# Reading a nanobody interface with an MPN domain protein

The target is an MPN domain-containing protein from the Terrabacteria group, and the sequence shown may be just one domain of it. The site spans a helix, the short strand that follows it and a nearby loop. The binder is a nanobody of 114 residues.

Target sequence: MVVADGPLVLPRSLQNEIVAHAKAGLPNEACGILGGRDGTATRFFPAINGQPSPYFYDIDSQDLLRIVLEIEDADEDIVCIYHSHVESPAFPSRTDVELAAWPDAAYLIVSLGSEPPEVKAFAIRDGKISRREITLTD

Starting nanobody: QVQLVETGGGLVQPGGSLRLSCTASGFTISRYHMTWYRQAPGKQRELVAVIYPPGGATNYTDSVRGRFTISRDNTKNMVYLQMNSLKPEDTAVYYCNVLNRHSWGQGTQVTVSS

Predicted complex (target, then binder):
Amino acid sequence: MVVADGPLVLPRSLQNEIVAHAKAGLPNEACGILGGRDGTATRFFPAINGQPSPYFYDIDSQDLLRIVLEIEDADEDIVCIYHSHVESPAFPSRTDVELAAWPDAAYLIVSLGSEPPEVKAFAIRDGKISRREITLTD
Amino acid sequence: QVQLVETGGGLVQPGGSLRLSCTASGFTISRYHMTWYRQAPGKQRELVAVIYPPGGATNYTDSVRGRFTISRDNTKNMVYLQMNSLKPEDTAVYYCNVLNRHSWGQGTQVTVSS
């Protein structure tokens, strides 16, 4: 929780863009960032995966700086980090947990191992995974 | 309890140098994007530098590129900012943080004046 983590509020259009980006990235994992406020996603930043891998994301460092500056210039926050799994389920791998660097953001995983793709969100803190709800909006 | 304590600020003449230190406790810095931000009087806090996990890749805002160097020592759980060729416009309170973390320490004051 936030105490408990609240839900990730996700416009369906942004989920569609994430899925499209994930499919366009095949055979590699895709990754990116959603900007917004208070857990509500409003802006989509597909990112360059600086290292092809089925098991972790590695946002290119120049791309990351650009995205962060653009979000902060808009007085927003990073609300979500997403990446795709080519075949494995939408659940953080051991590597995803070990490399998690975003304590206050939702981790959204799109699995292309099924059709329609499975989309789930999590919080990853101190090596522990908890589920976050996705509230889809139109 | 997560804490980040900034030290090393002070008064320096233009063209001078300072080295800021950040001591982290309650977590290990090695998995995180560690940052320095600064806030000048009457201005919003702004990103200065970032160092990426797990290696030493770094990036900087344009106004400090080539003059400032961020580094870290994962064994001591510390982050540093070497500031060279200081200018009056570098005057600010400097803060160390994890990227996208919204709790801030007290910072350390850097004042560049003749």

Every structure and every change in binding described here comes from computation, with nothing measured. Residues are numbered sequentially along each chain, without an antibody numbering scheme. All mutations are in the nanobody, and each mutant is compared with the parent sequence, meaning the best design so far.

## Contacts in CDR3 and CDR1

Binder Asn100 hydrogen-bonds to the backbone of target Ile78 and lies against that residue and Trp102. What does N100A do?

Prediction: The mutant ranks worse and has no reliable pose. Alanine lacks the amide needed for that hydrogen bond, a likely reason.

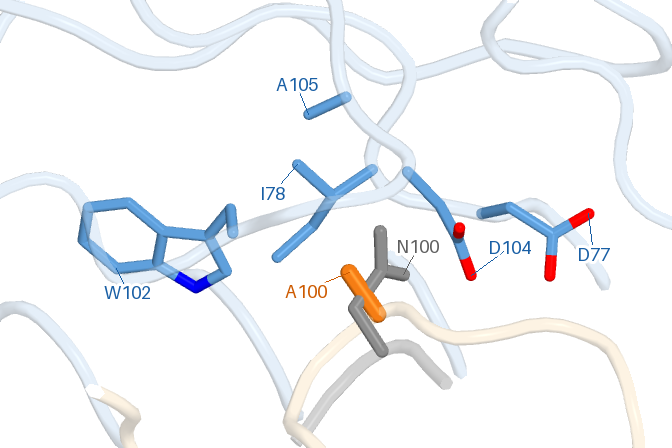
N100A beside target Ile78 and Trp102, with the old side chain gray, the new one orange and target residues blue. Each close-up shows one of several predicted models, with close polar atoms joined by dashes; some don't hold up in repeat predictions, and the text doesn't count them.

Binder Tyr32 rests on target Ala101 and Pro103, and binder Leu99 on target Val68 and Trp102. The nanobody's Asn59 and His102 hydrogen-bond to target Gln62 and Asp77, respectively. How do Y32E, N59D, L99M and H102W fare together?

Prediction: The combination underperforms in silico, and its placement is uncertain. Two new negative charges may suit this rather acidic site poorly, but no single mutation can be blamed.

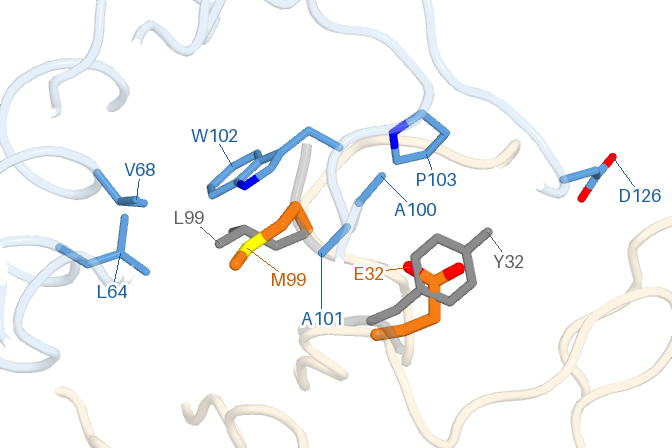
L99M and Y32E laid onto the parent's pose, near target Val68, Ala101, Trp102 and Pro103.

Binder His33 sits against target Leu64 and Trp102. What follows from H33M?

Prediction: This mutant is inferior by the score, with no dependable pose. A flexible chain may fit here less well than a flat ring.

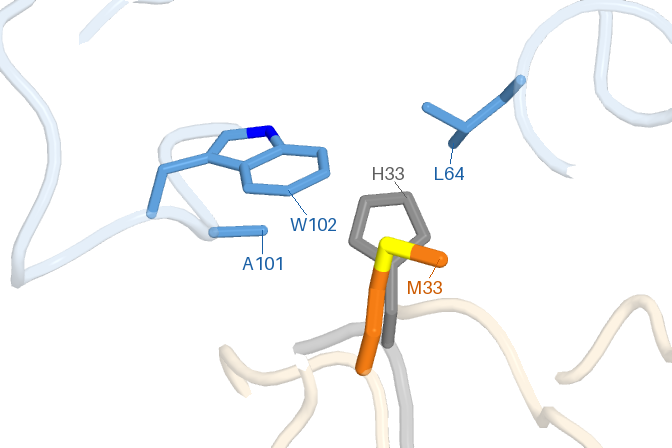
H33M near target Leu64, Ala101 and Trp102.

## CDR2 and the rim of the site

Binder Ala57 has no lasting contact with the target. How does A57I compare?

Prediction: It ranks better, and A57I enters the parent sequence. Ile57 only grazes target Ser61, while binder Tyr32 gains a hydrogen bond to target Asp126 and binder Asn59 gains one to the target's Ser61 backbone. The benefit may be indirect, through a small shift in the fit.

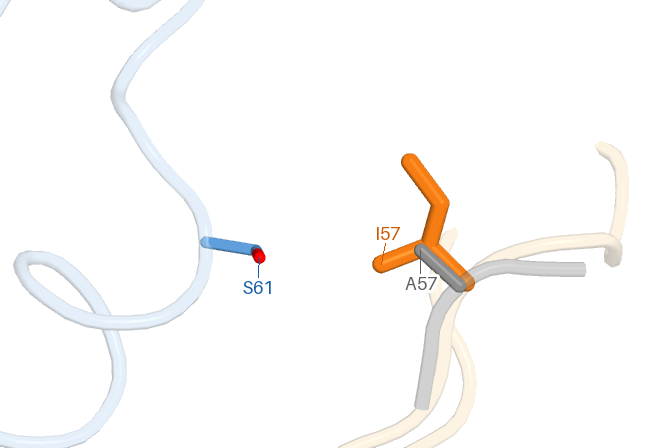
A57I beside target Ser61.

Binder Tyr52 covers target Ser61 and Leu64 and hydrogen-bonds to the Ser61 backbone. What happens with Y52L?

Prediction: The mutant ranks far worse and cannot be placed with confidence. Short, branched leucine may cover this stretch of helix poorly.

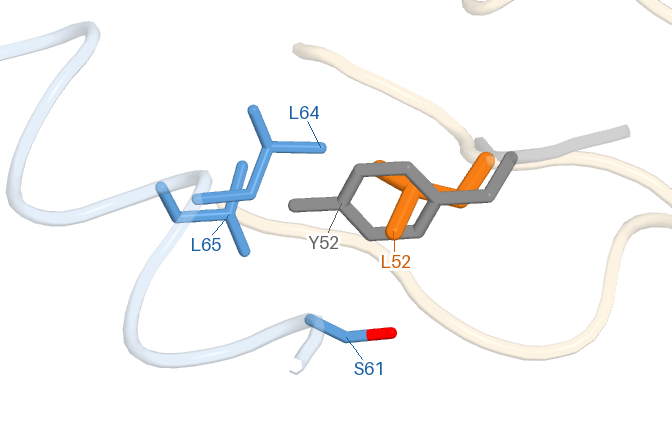
Y52L near target Ser61, Leu64 and Leu65.

Binder Arg101 just brushes target Met1 and Asp104. What is the effect of R101T?

Prediction: R101T outperforms the parent in silico and is kept. Threonine settles against target Asp104, although binder Phe27 loses contact with target Met1. A compact polar residue may fit this edge better than a long, mobile one.

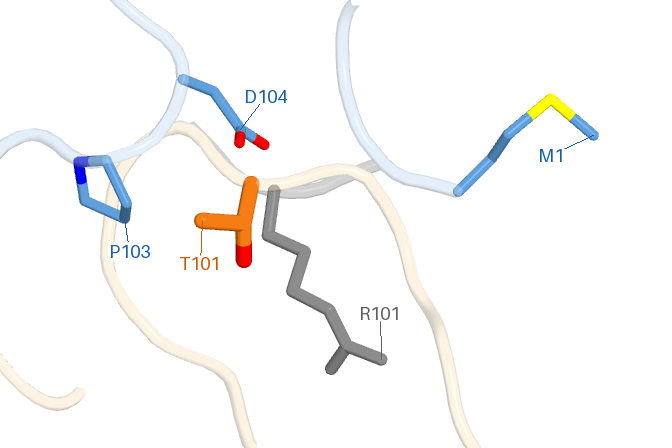
R101T with target Met1, Pro103 and Asp104.

In the current parent, binder Tyr52 still lies on target Ser61 and Leu64, now without the hydrogen bond. How does Y52M fare?

Prediction: By the score, it is far inferior. Methionine touches the same two residues, while binder His33 exchanges target Leu64 for Ala101. These contacts do not clearly explain so large a drop.

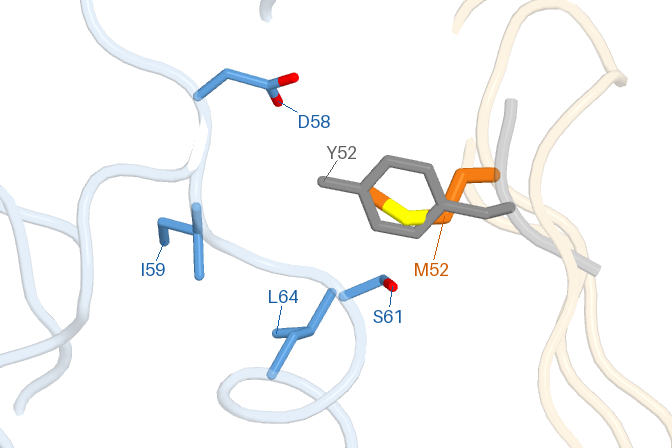
Y52M near target Ser61 and Leu64.

Binder Ile29 and Pro54 make no steady contacts, Arg31 skims target Val97, Glu98, Ala100, Ala101 and Gly127, and binder Tyr52 remains on target Ser61 and Leu64. What do I29V, R31K, Y52M and P54H do as a set?

Prediction: The set ranks better, and all four mutations carry forward. Binder His54 now meets target Leu99, and framework Thr61 meets target Leu69. In the binder, Met52 keeps tyrosine's partners, Lys31 grazes target Ala100 and Ala101, Val29 still has no steady contact, and His33 loses target Leu64. Since Y52M alone ranks far worse, its companions appear to compensate, though none can be credited individually.

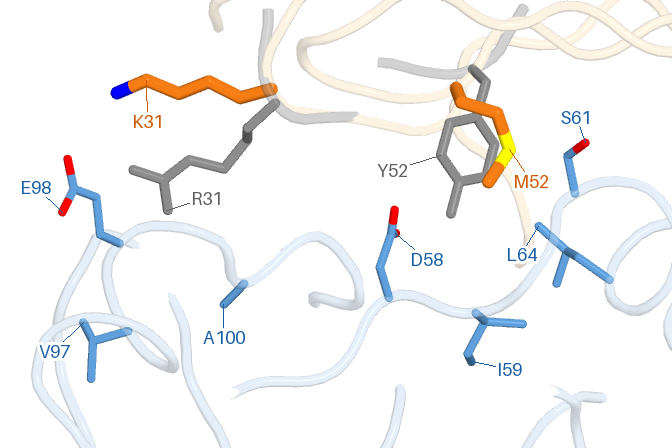
Y52M and R31K with target Ser61, Leu64, Val97, Glu98 and Ala100.

## Around the target's Trp102 loop

Binder His33 contacts target Trp102, binder Pro53 lightly touches target Ala101, and binder Asn59 lies on target Leu65. The nanobody's Asn100 retains its hydrogen bond to target Ile78. What comes of H33G, P53R, N59D and N100I together?

Prediction: The mutant underperforms by a wide margin in silico and lacks a trustworthy pose. Losing both a ring and an amide beside target Trp102 is a plausible cause, but the four effects cannot be separated.

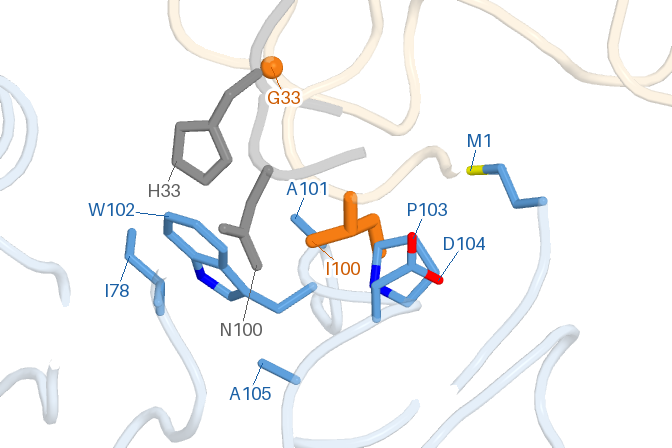
N100I and H33G laid onto the parent's pose, near target Ile78, Ala101 and Trp102.

Binder Gly55 has no steady partner on the target. What does G55N bring?

Prediction: The mutant is superior by the score and becomes the parent sequence. Asn55 lightly touches target Asp58, and binder His33 regains target Leu64. A small polar group suits an exposed edge, and it may help CDR2 settle.

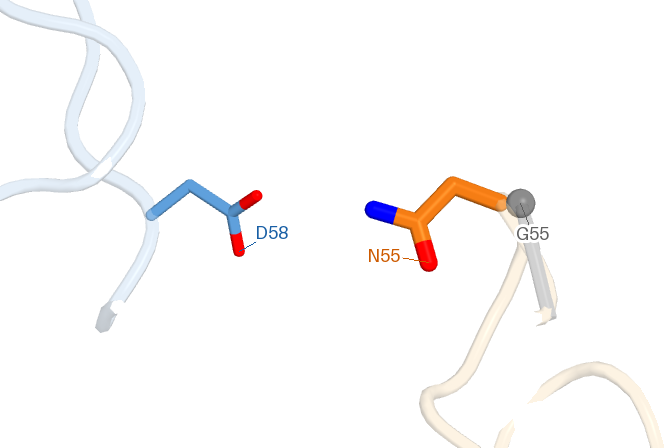
G55N beside target Asp58.

Binder Pro53 now rests on target Ala101. How does P53M compare?

Prediction: It ranks far worse. Methionine reaches target Leu99 as well as Ala101, and binder His33 shifts from target Leu64 to Ala101. Proline's rigid ring may hold CDR2 in a shape that matters more than the added contact.

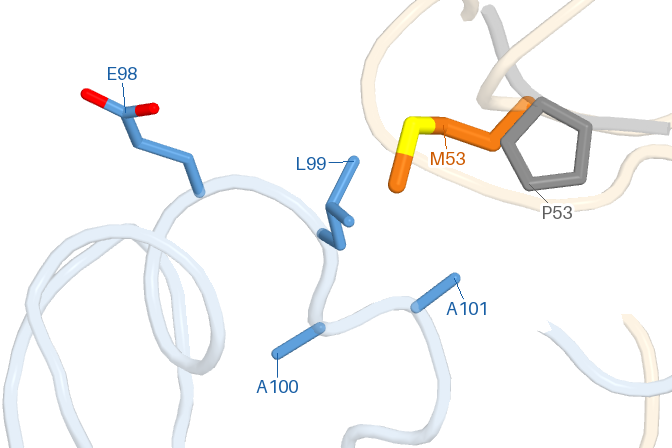
P53M with target Leu99 and Ala101.

Binder Asn100 still bonds to the backbone of target Ile78, next to Trp102. What happens with N100L, a side chain of similar size?

Prediction: N100L is far inferior by the score, and no convincing pose emerges. Together with N100A, this suggests that the position needs the polar amide, since bulk alone does not replace it.

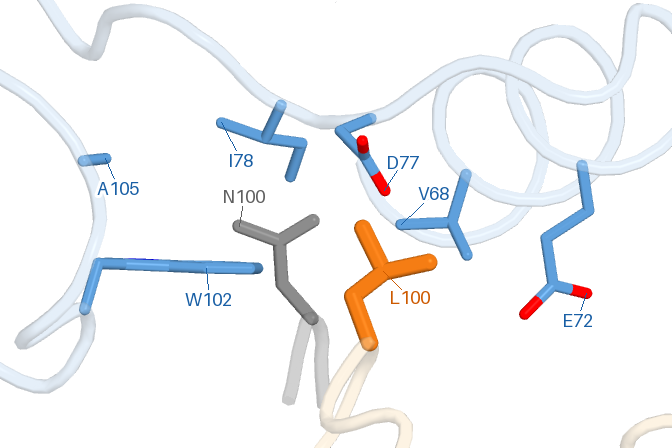
N100L near target Asp77, Ile78 and Trp102.

Binder Tyr32 lies across target Ala101 and Pro103. What does Y32H do?

Prediction: The mutant ranks far worse, leaving the pose in doubt. Aromatic rings stack well on proline, and the smaller, more polar histidine probably offers too little nonpolar surface.

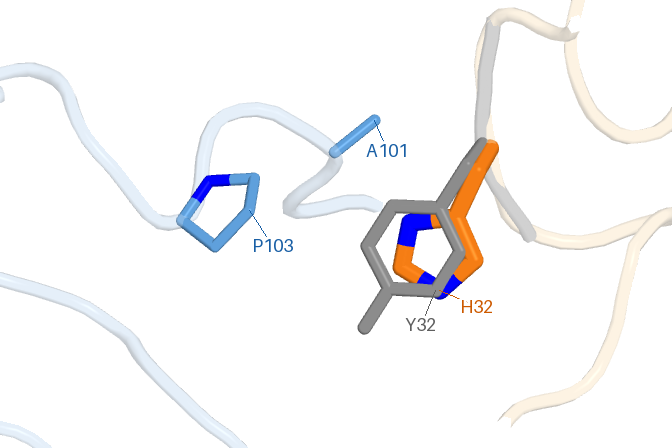
Y32H laid onto the parent's pose, near target Ala101 and Pro103.

Binder Leu99 nestles against target Val68 and Trp102. What is the result of L99W?

Prediction: It heavily underperforms in silico, without a reliable pose. Tryptophan is also hydrophobic, but it is probably too large for the space between helix and loop.

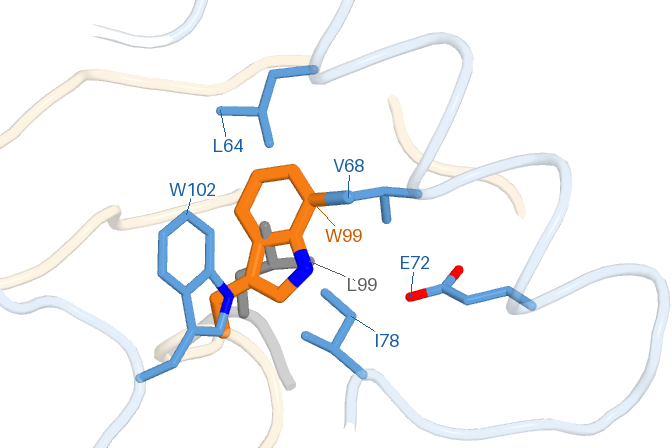
L99W near target Leu64, Val68 and Trp102.

Binder Pro53 and Asn59 touch target Ala101 and Leu65, respectively, while binder Asn100 and His102 hydrogen-bond to target Ile78 and Asp77. How do P53G, N59T, N100D and H102F fare together?

Prediction: This combination ranks far worse and has no clear placement. Aspartate and phenylalanine side chains would not normally donate those hydrogen bonds, and glycine may loosen CDR2, though no one cause is isolated.

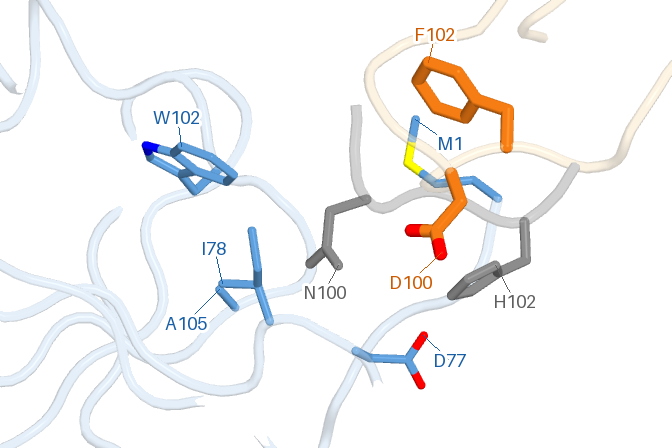
N100D and H102F laid onto the parent's pose, near target Asp77, Ile78 and Trp102.

Binder His33 again spans target Leu64 and Trp102. What does H33M do in this parent?

Prediction: The score places it far below the parent. Methionine keeps target Trp102 but misses Leu64. An earlier mutant improves despite losing that same contact, so ring shape may matter more than touching Leu64.

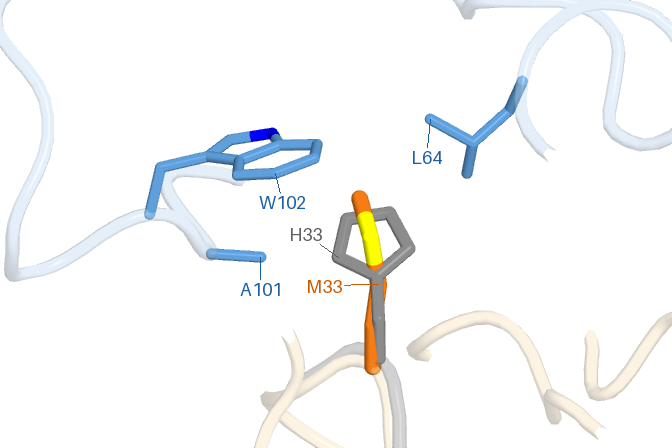
H33M with target Leu64, Ala101 and Trp102.

Glutamine shares some of histidine's hydrogen-bonding ability. With binder His33 lying on target Leu64 and Trp102, how does H33Q compare?

Prediction: It ranks far worse, with an uncertain pose. Neither a polar chain nor a nonpolar one replaces histidine, which points to the value of its ring beside the target's tryptophan.

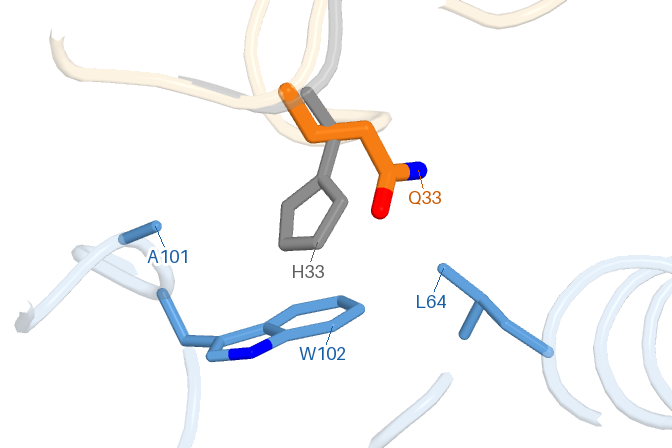
H33Q laid onto the parent's pose, near target Leu64, Ala101 and Trp102.

## The whole interface

The best design carries I29V, R31K, Y52M, P54H, G55N, A57I and R101T. It ranks far better than the starting nanobody, and its interface is predicted with confidence.

Final nanobody: QVQLVETGGGLVQPGGSLRLSCTASGFTVSKYHMTWYRQAPGKQRELVAVIMPHNGITNYTDSVRGRFTISRDNTKNMVYLQMNSLKPEDTAVYYCNVLNTHSWGQGTQVTVSS

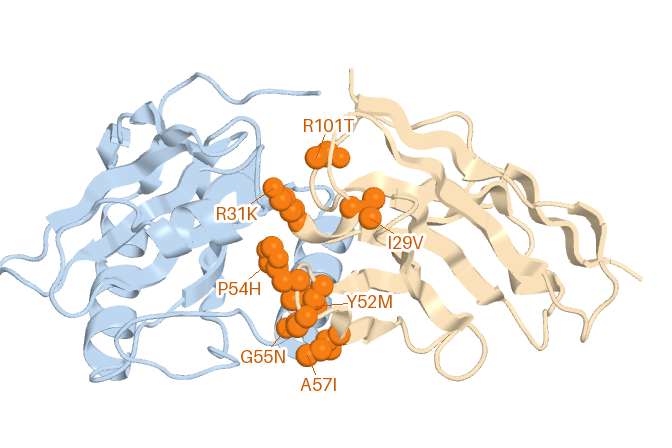
The final complex, with the target pale blue, the binder pale orange and side chains that differ from the start as orange spheres.

The predictions favor keeping the core around target Trp102: a histidine ring at binder position 33, a moderately sized leucine at 99, and an asparagine at 100 that bonds to the target's Ile78 backbone. They also favor a large aromatic ring at binder position 32 over target Pro103, and a rigid proline at 53 beside target Ala101. Binder position 52 depends on context, with methionine succeeding only alongside other mutations.

The modelled interface also includes hydrogen bonds from binder Tyr37 to target Glu72 and from binder His102 to target Asp77. The nanobody's Leu47, Asn59 and Thr61 cover target Leu65 and Leu69. None of these binder residues is mutated alone, so their individual importance is less certain.

Predicted gains come mainly at the rim, with isoleucine at binder position 57 and compact polar residues at 55 and 101. The changes to avoid, on these predictions, are removing the amide at binder position 100, shrinking or replacing the rings at 32 and 33, overfilling position 99 and giving up the proline at 53.